A leucine on the surface of a beta strand marks the site examined here, on an oligoketide cyclase/lipid transport protein from Gammaproteobacteria.

Target sequence: MRLPQISRSALVTYSAERMYDLVNDVRAYPEFLPWCGMTEVIQESSDEMLARIQVSKGSVRHAFTTRNSLVRPSEIILTLVDGPFRKLQGRWSFLALDEAACKVALALEYELTGALTGVALGPVFSQAAGTMVDAFCKRAQAIYR

Starting minibinder, 63 residues: EEEEDNERIIRAFFGNPKKQEEHAAVLIEMLLAGSEDAQTLYEQASRNPERKAIFEKALRELQ

Structure prediction before any mutation:
Amino acid sequence: MRLPQISRSALVTYSAERMYDLVNDVRAYPEFLPWCGMTEVIQESSDEMLARIQVSKGSVRHAFTTRNSLVRPSEIILTLVDGPFRKLQGRWSFLALDEAACKVALALEYELTGALTGVALGPVFSQAAGTMVDAFCKRAQAIYR
Amino acid sequence: EEEEDNERIIRAFFGNPKKQEEHAAVLIEMLLAGSEDAQTLYEQASRNPERKAIFEKALRELQ
Repeated sequence: MRLPQISRSALVTYSAERMYDLVNDVRAYPEFLPWCGMTEVIQESSDEMLARIQVSKGSVRHAFTTRNSLVRPSEIILTLVDGPFRKLQGRWSFLALDEAACKVALALEYELTGALTGVALGPVFSQAAGTMVDAFCKRAQAIYR
Repeated sequence: EEEEDNERIIRAFFGNPKKQEEHAAVLIEMLLAGSEDAQTLYEQASRNPERKAIFEKALRELQ
């Protein structure tokens, strides 16, 4: 059993609900994630989201689609539907500490397809995934104050 | 500013007496994973002997 390739967490002074809503607002990603070119929410319900995300940095442009299992405000599980991965699975967790503070965590396991795709996309995706928790914490500071 | 933000988080950890040990265990798990932010919070919170005792109890229970 391999460990997740990315495992990051942070403690924040925002509720689990606020942080969950920020992460689940996939339509807003291009506003503040520099690696994110565009997004599309294809389908959405109270417990599931089908989302397409384009990774775009420099000459690198690749899109992938995940099916996200939603348990508001505590958990989002991402499963690959389509994209340049042999495997992609992730989990966001939001553990309430009180009504105004939580732990935000991302665990992500992935494997890119093909050698050429891996050389081009790998560094961009690795940096994006490795900085994602911090990016959302910074976004929360900007919009929730 | 950072001291003020850290104190807010510390109050959230210890603000509910029924959850203090659970929250201390969360911080300890982050410390064992190498989180620098958790280390700073642990050091600041441990200036209070009662809070430090809660961490020490939680650490014993993880073993």

That leucine is the target's Leu11, and the binder began with Ile9, Phe13, Met30 and Leu41 gathered around it. The site also included the target's Leu95, Leu97, Asp98 and Lys103 in strands, and Thr13 in a loop. All structures and effects on binding were computed rather than measured, each outcome reflecting a model's judgement of the interface it had predicted.

## Position 23

Mutating the binder's histidine 23 to methionine was predicted to be damaging. His23, on helix 2, had rested against the target's Leu97, and without it the model could not place the binder reliably. Methionine ought to suit a leucine neighbour, so the ring's shape or polarity may have mattered.

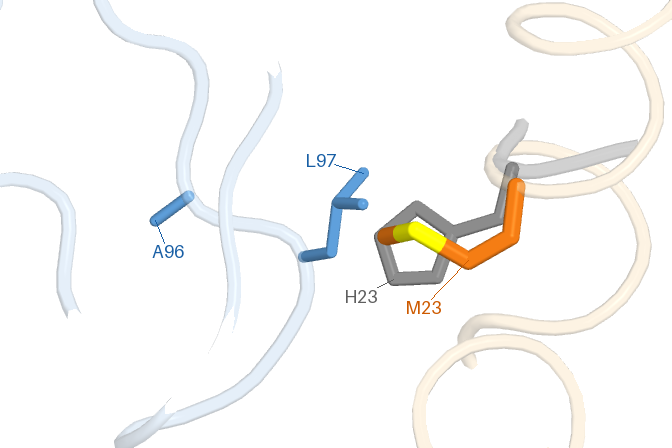
Histidine 23 to methionine, with the old side chain in gray, the new one in orange and the target's Ala96 and Leu97 in blue. Only one of the repeated predictions is pictured each time, with dashes for its possible hydrogen bonds; the text goes by what most predictions agree on, which may be fewer bonds.

## Position 13

With phenylalanine 13 changed to arginine, computed binding went down from the start. This helix 1 ring had bridged the target's Leu11 and Leu97, whereas the variant had no dependable docking position. A charged group was probably a poor fit between two leucines.

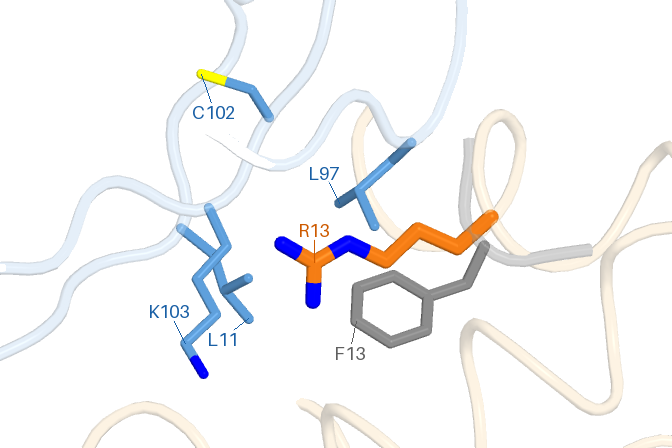
Phenylalanine 13 to arginine, overlaid on the earlier pose, with the target's Leu11, Leu97, Cys102 and Lys103.

## Position 9

Isoleucine 9 to threonine made the starting design less likely to bind, by the model. Ile9 had reached from helix 1 to the target's Leu11 and Thr13. The smaller, more polar threonine left the binding arrangement uncertain, perhaps because it offered less hydrophobic surface.

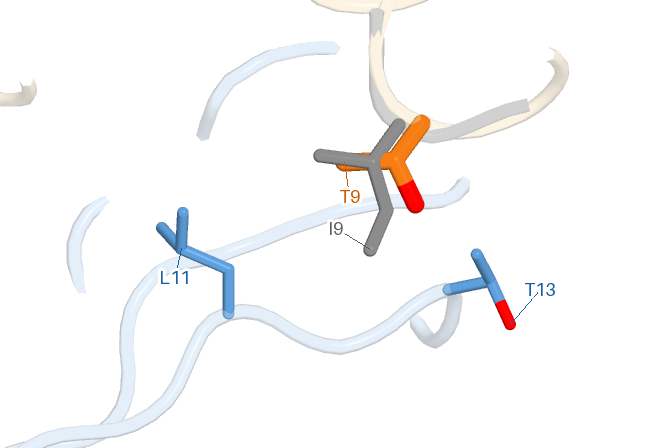
Isoleucine 9 to threonine, superimposed on the earlier pose, with the target's Leu11 and Thr13.

## Position 41

Predicted affinity was lower after mutating leucine 41 to serine. Leu41 had been helix 3's contact with the target's Leu11, and the serine design yielded no convincing complex. Losing a nonpolar neighbour of that leucine was the likely cause. The starting design remained the current lead.

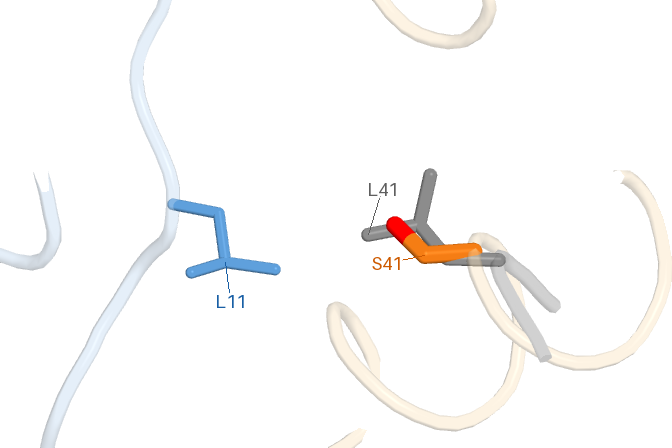
Leucine 41 to serine beside the target's Leu11.

## Position 37

Aspartate 37 to glutamine was predicted to be strongly advantageous. Asp37, on helix 3, had made no lasting contact, but Gln37 lay against the target's Leu11 and hydrogen bonded to its backbone. Glutamine is longer, uncharged and able to donate as well as accept hydrogen bonds, which plausibly suited the strand's backbone better. This design became the current lead.

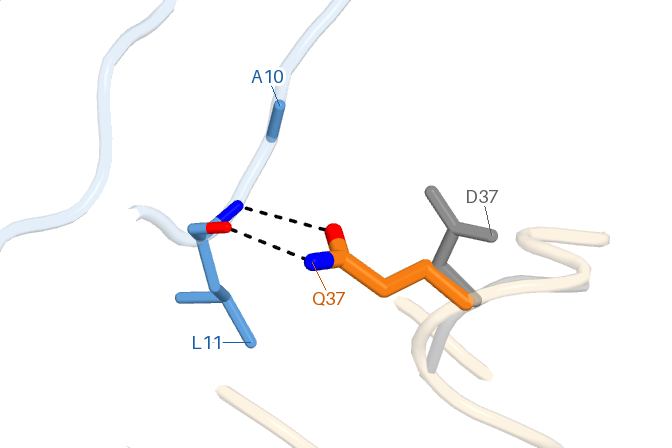
Aspartate 37 to glutamine with the target's Ala10 and Leu11.

## Position 30

Computed binding went down sharply when methionine 30 was changed to serine. Met30, on helix 2, had spanned the target's Leu11 and Lys103. Ser30 hydrogen bonded to the lysine but no longer reached the leucine, and that polar link apparently could not repay the lost packing.

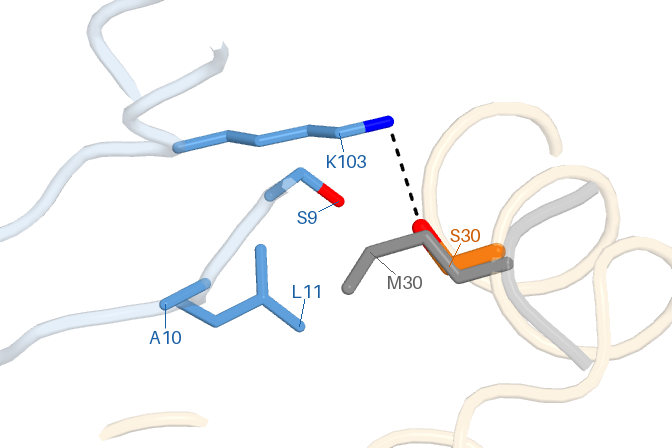
Methionine 30 to serine with the target's Ser9, Ala10, Leu11 and Lys103.

## Position 1

Glutamate 1 to serine gave a higher predicted affinity. Neither residue, at the binder's amino terminus, held a contact with the target. Elsewhere the binder's Leu41 regained its contact with the target's Leu11, though the link to the mutation was unclear. Ser1 joined Gln37 in the current lead.

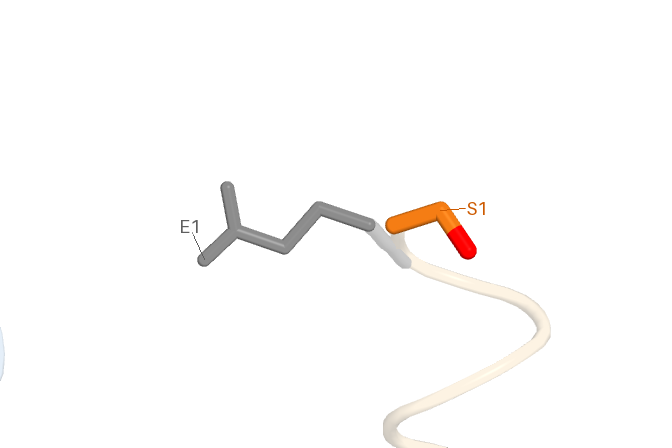
Glutamate 1 to serine, with no target residue near enough to draw.

## Position 27

Changing leucine 27 to histidine was predicted to be highly deleterious. Leu27, on helix 2, had only grazed the target's Leu11, and His27 made no persistent contact. So small a loss hardly explained the result, although the leucine may have helped hold the binder's helices in position.

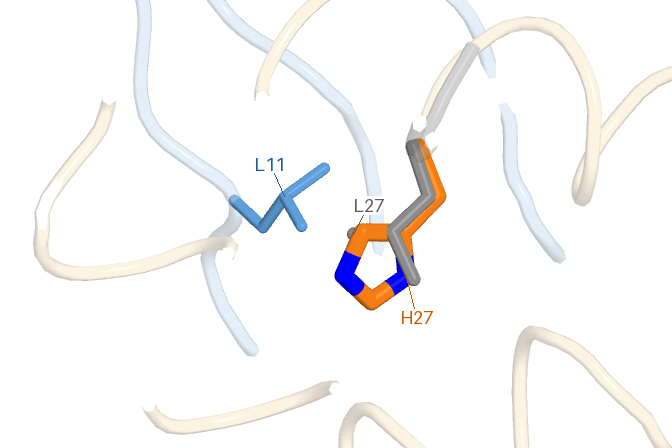
Leucine 27 to histidine near the target's Leu11.

## Positions 5 and 37

A design pairing aspartate 5 to valine with glutamine 37 to valine was much less likely to bind, by the model. Position 5 brushed the target's Thr13 either way, while Val37 lost both the backbone hydrogen bond and the packing at Leu11. The binder's Leu41 also left Leu11, its Val26 shifted from the target's Lys103 to Leu95, and its Arg8 gained a salt bridge to Asp98. Losing Gln37 seemed the likelier cause, but the mutations were not separated.

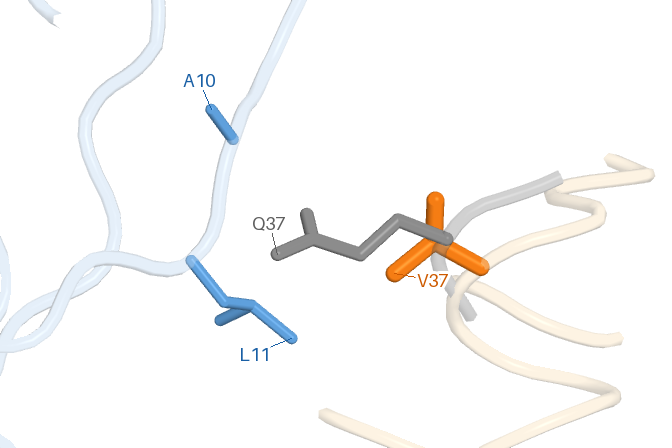
Glutamine 37 to valine with the target's Ala10 and Leu11.

## Positions 9 and 12

Isoleucine 9 to methionine together with alanine 12 to lysine lowered predicted affinity. Met9 kept the target's Leu11 and Thr13 and added Val12. Lys12 gave up the target's Leu97, touched Thr13, Ala100 and Ala101, and formed a salt bridge with Asp98. Meanwhile the binder's Arg8, Val26 and Leu41 lost their respective contacts with Thr13, Lys103 and Leu11, suggesting that the longer side chains had disturbed the overall fit.

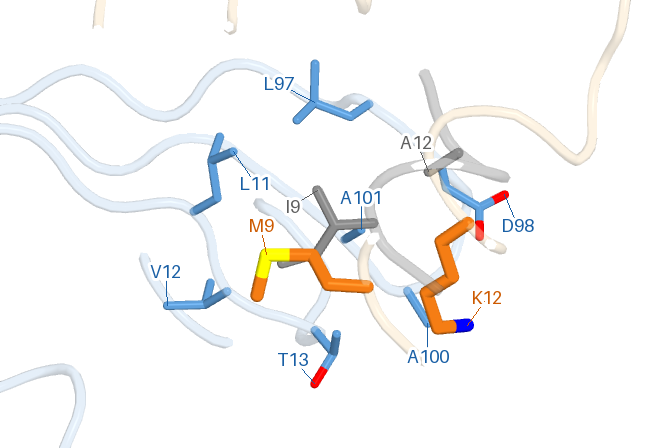
Isoleucine 9 to methionine and alanine 12 to lysine with the target's Leu11, Val12, Thr13, Leu97, Asp98, Ala100 and Ala101.

## Positions 23 and 37

Combining histidine 23 to methionine with glutamine 37 to isoleucine was predicted to be severely damaging. The original residues had engaged the target's Leu97 and Leu11 respectively, and the variant could not be docked with confidence. Both mutations may have contributed, since Met23 had already fared poorly alone and an isoleucine side chain cannot hydrogen bond.

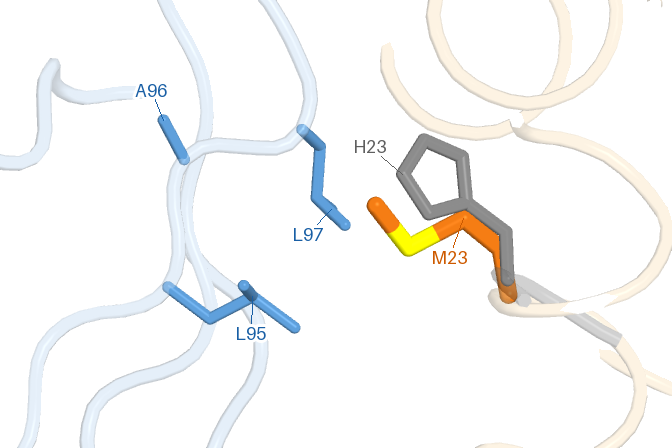
Histidine 23 to methionine, overlaid on the earlier pose, with the target's Leu95, Ala96 and Leu97.

## Position 26

Valine 26 to lysine sent computed binding far down. Val26, on helix 2, had sat against the target's Lys103, and the model found no reliable placement for the variant. Bringing a second positive charge alongside that lysine may have caused repulsion.

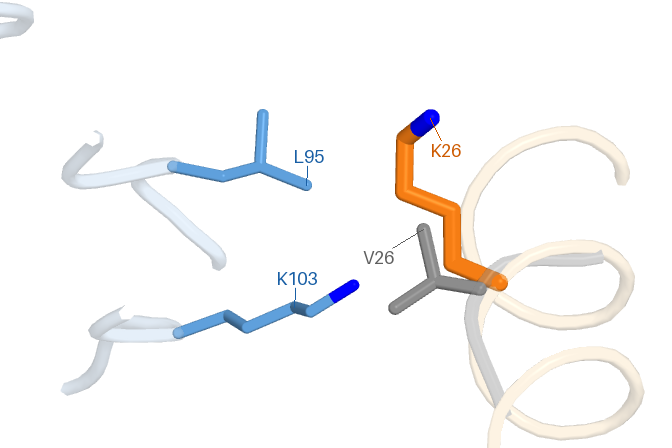
Valine 26 to lysine with the target's Leu95 and Lys103.

## Position 8

Arginine 8 to glutamine was predicted to be neutral. Gln8, on helix 1, kept the contact with the target's Thr13 and added a hydrogen bond to the backbone of Ala100, while the binder's Asp5 settled against Thr13. These additions brought no evident gain, and the current lead kept its arginine.

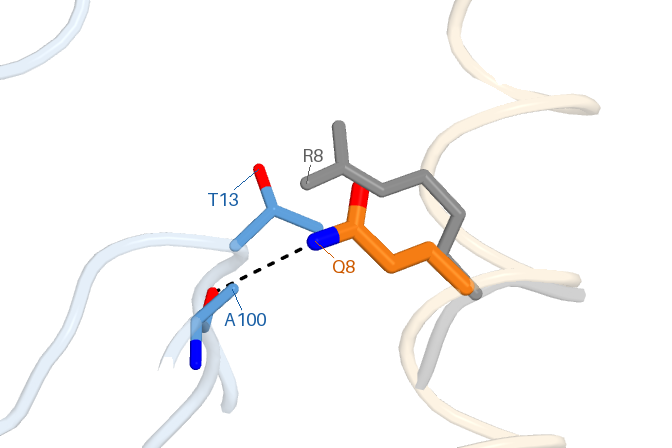
Arginine 8 to glutamine with the target's Thr13 and Ala100.

## Positions 26 and 37

With valine 26 to tryptophan and glutamine 37 to methionine, predicted affinity was much lower. Trp26 covered the target's Leu95 and Leu97 as well as Lys103, but the binder's Met30 lost hold of that lysine. Met37 lay against the target's Ala10 and Leu11 without the backbone hydrogen bond. Crowding by the large ring, the missing bond, or both could have been responsible.

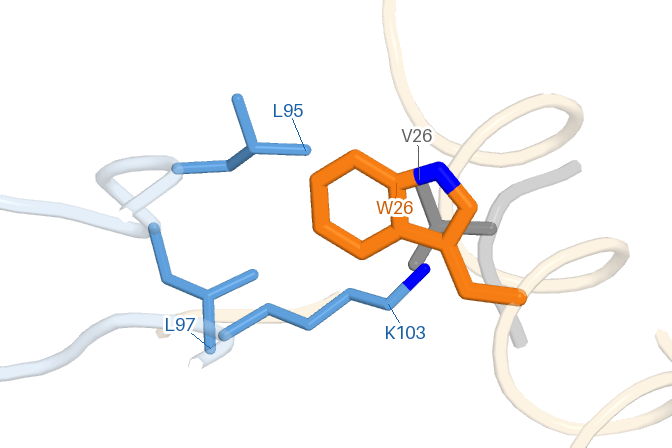
Valine 26 to tryptophan with the target's Leu95, Leu97 and Lys103.

## Positions 5 and 37 revisited

Aspartate 5 to serine plus glutamine 37 to valine was predicted to be strongly deleterious. In the current lead, Asp5 had skimmed the target's Thr13 and Gln37 had bonded to Leu11, but this variant gave no trustworthy complex to inspect. Both designs carrying Val37 had fallen steeply, which implicated that mutation without isolating it.

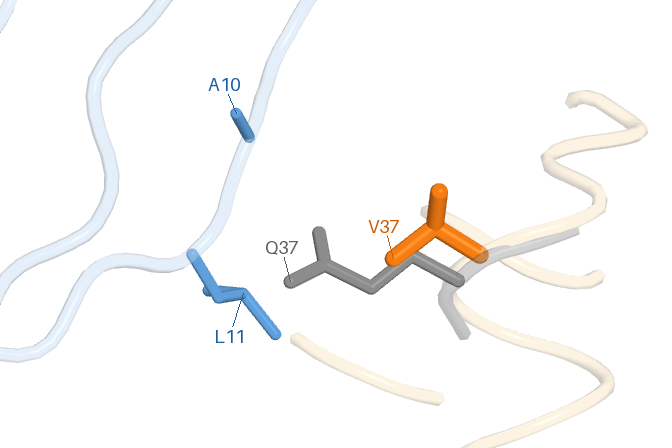
Glutamine 37 to valine beside the target's Ala10 and Leu11.

## Position 12

On its own, alanine 12 to lysine left the design far less likely to bind, by the model. Ala12, on helix 1, had nestled against the target's Leu97 and Asp98. Lys12 formed a salt bridge with Asp98 and reached Ala101 but lost Leu97, so a close fit seemed to matter more than charge pairing. The milder drop when Met9 accompanied it suggested that the methionine had partly compensated.

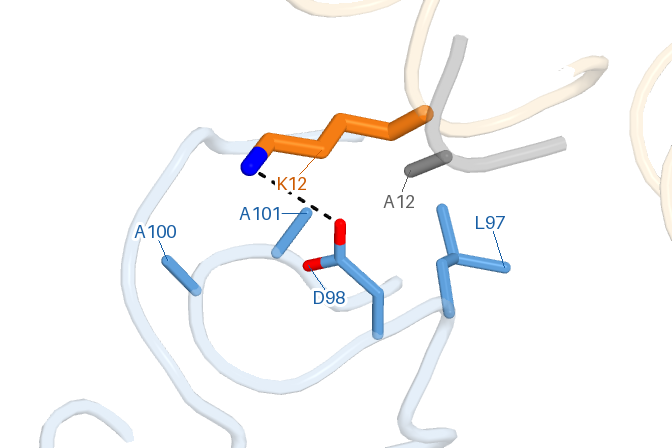
Alanine 12 to lysine with the target's Leu97, Asp98, Ala100 and Ala101.

## Positions 5 and 55

Aspartate 5 to threonine with phenylalanine 55 to leucine was predicted to be beneficial. Thr5 only brushed the target's Thr13, as the aspartate had, and position 55 on helix 4 had no stable target contact before or after. The binder's Leu41 even lost its contact with the target's Leu11. The contacts did not explain the gain, and neither mutation could be credited alone. Both were carried forward.

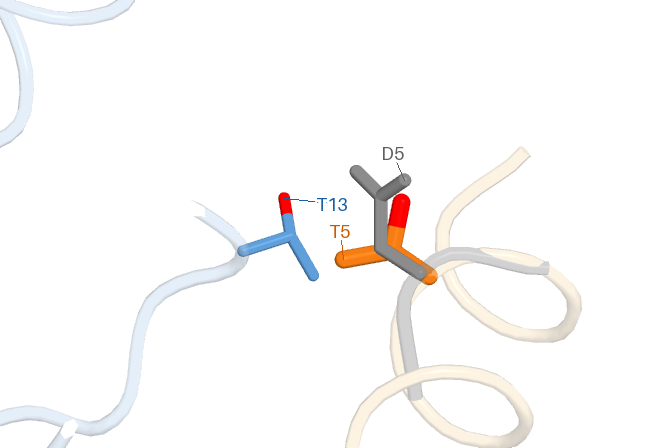
Aspartate 5 to threonine near the target's Thr13.

## The resulting design

That design was the best of the series, with a predicted affinity far higher than the start's and a confidently modelled interface. It carried glutamate 1 to serine, aspartate 5 to threonine, aspartate 37 to glutamine and phenylalanine 55 to leucine.

Final sequence: SEEETNERIIRAFFGNPKKQEEHAAVLIEMLLAGSEQAQTLYEQASRNPERKAILEKALRELQ

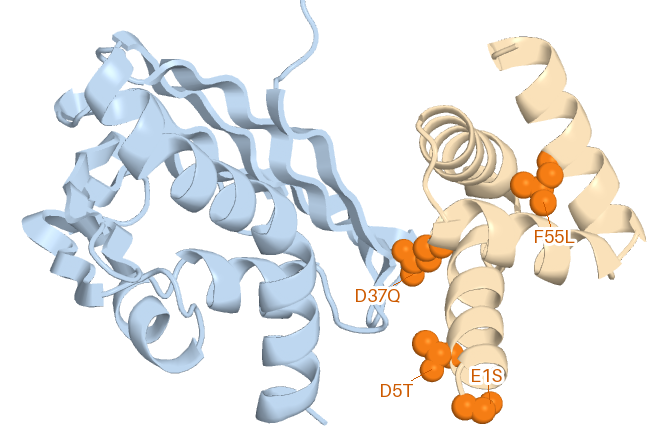
The whole final complex, with the target in pale blue, the binder in pale orange and side chains that differ from the start as orange spheres.

## What the target wants

The predictions favored a binder that covered the target's Leu11 with hydrophobic side chains and hydrogen bonded to its backbone. The binder's Ile9, Phe13 and Met30 supplied the cover, and Gln37 supplied the bond along with the largest computed gain. Around the target's Leu97, the model preferred a small residue at binder position 12 and the rings of Phe13 and His23. Beside the target's Leu95 and Lys103, it favored the compact, uncharged Val26. Binder position 8 accepted either arginine or glutamine.

The predictions argued against polar replacements at binder positions 9, 13 and 30, and also at Leu27 and Leu41, although those leucines touched the target only lightly or intermittently. They also disfavored lysine at position 12 or 26, and every design that included a nonpolar replacement for Gln37. In this series, a new salt bridge or hydrogen bond did not raise computed binding when it came at the cost of packing against the target's leucines.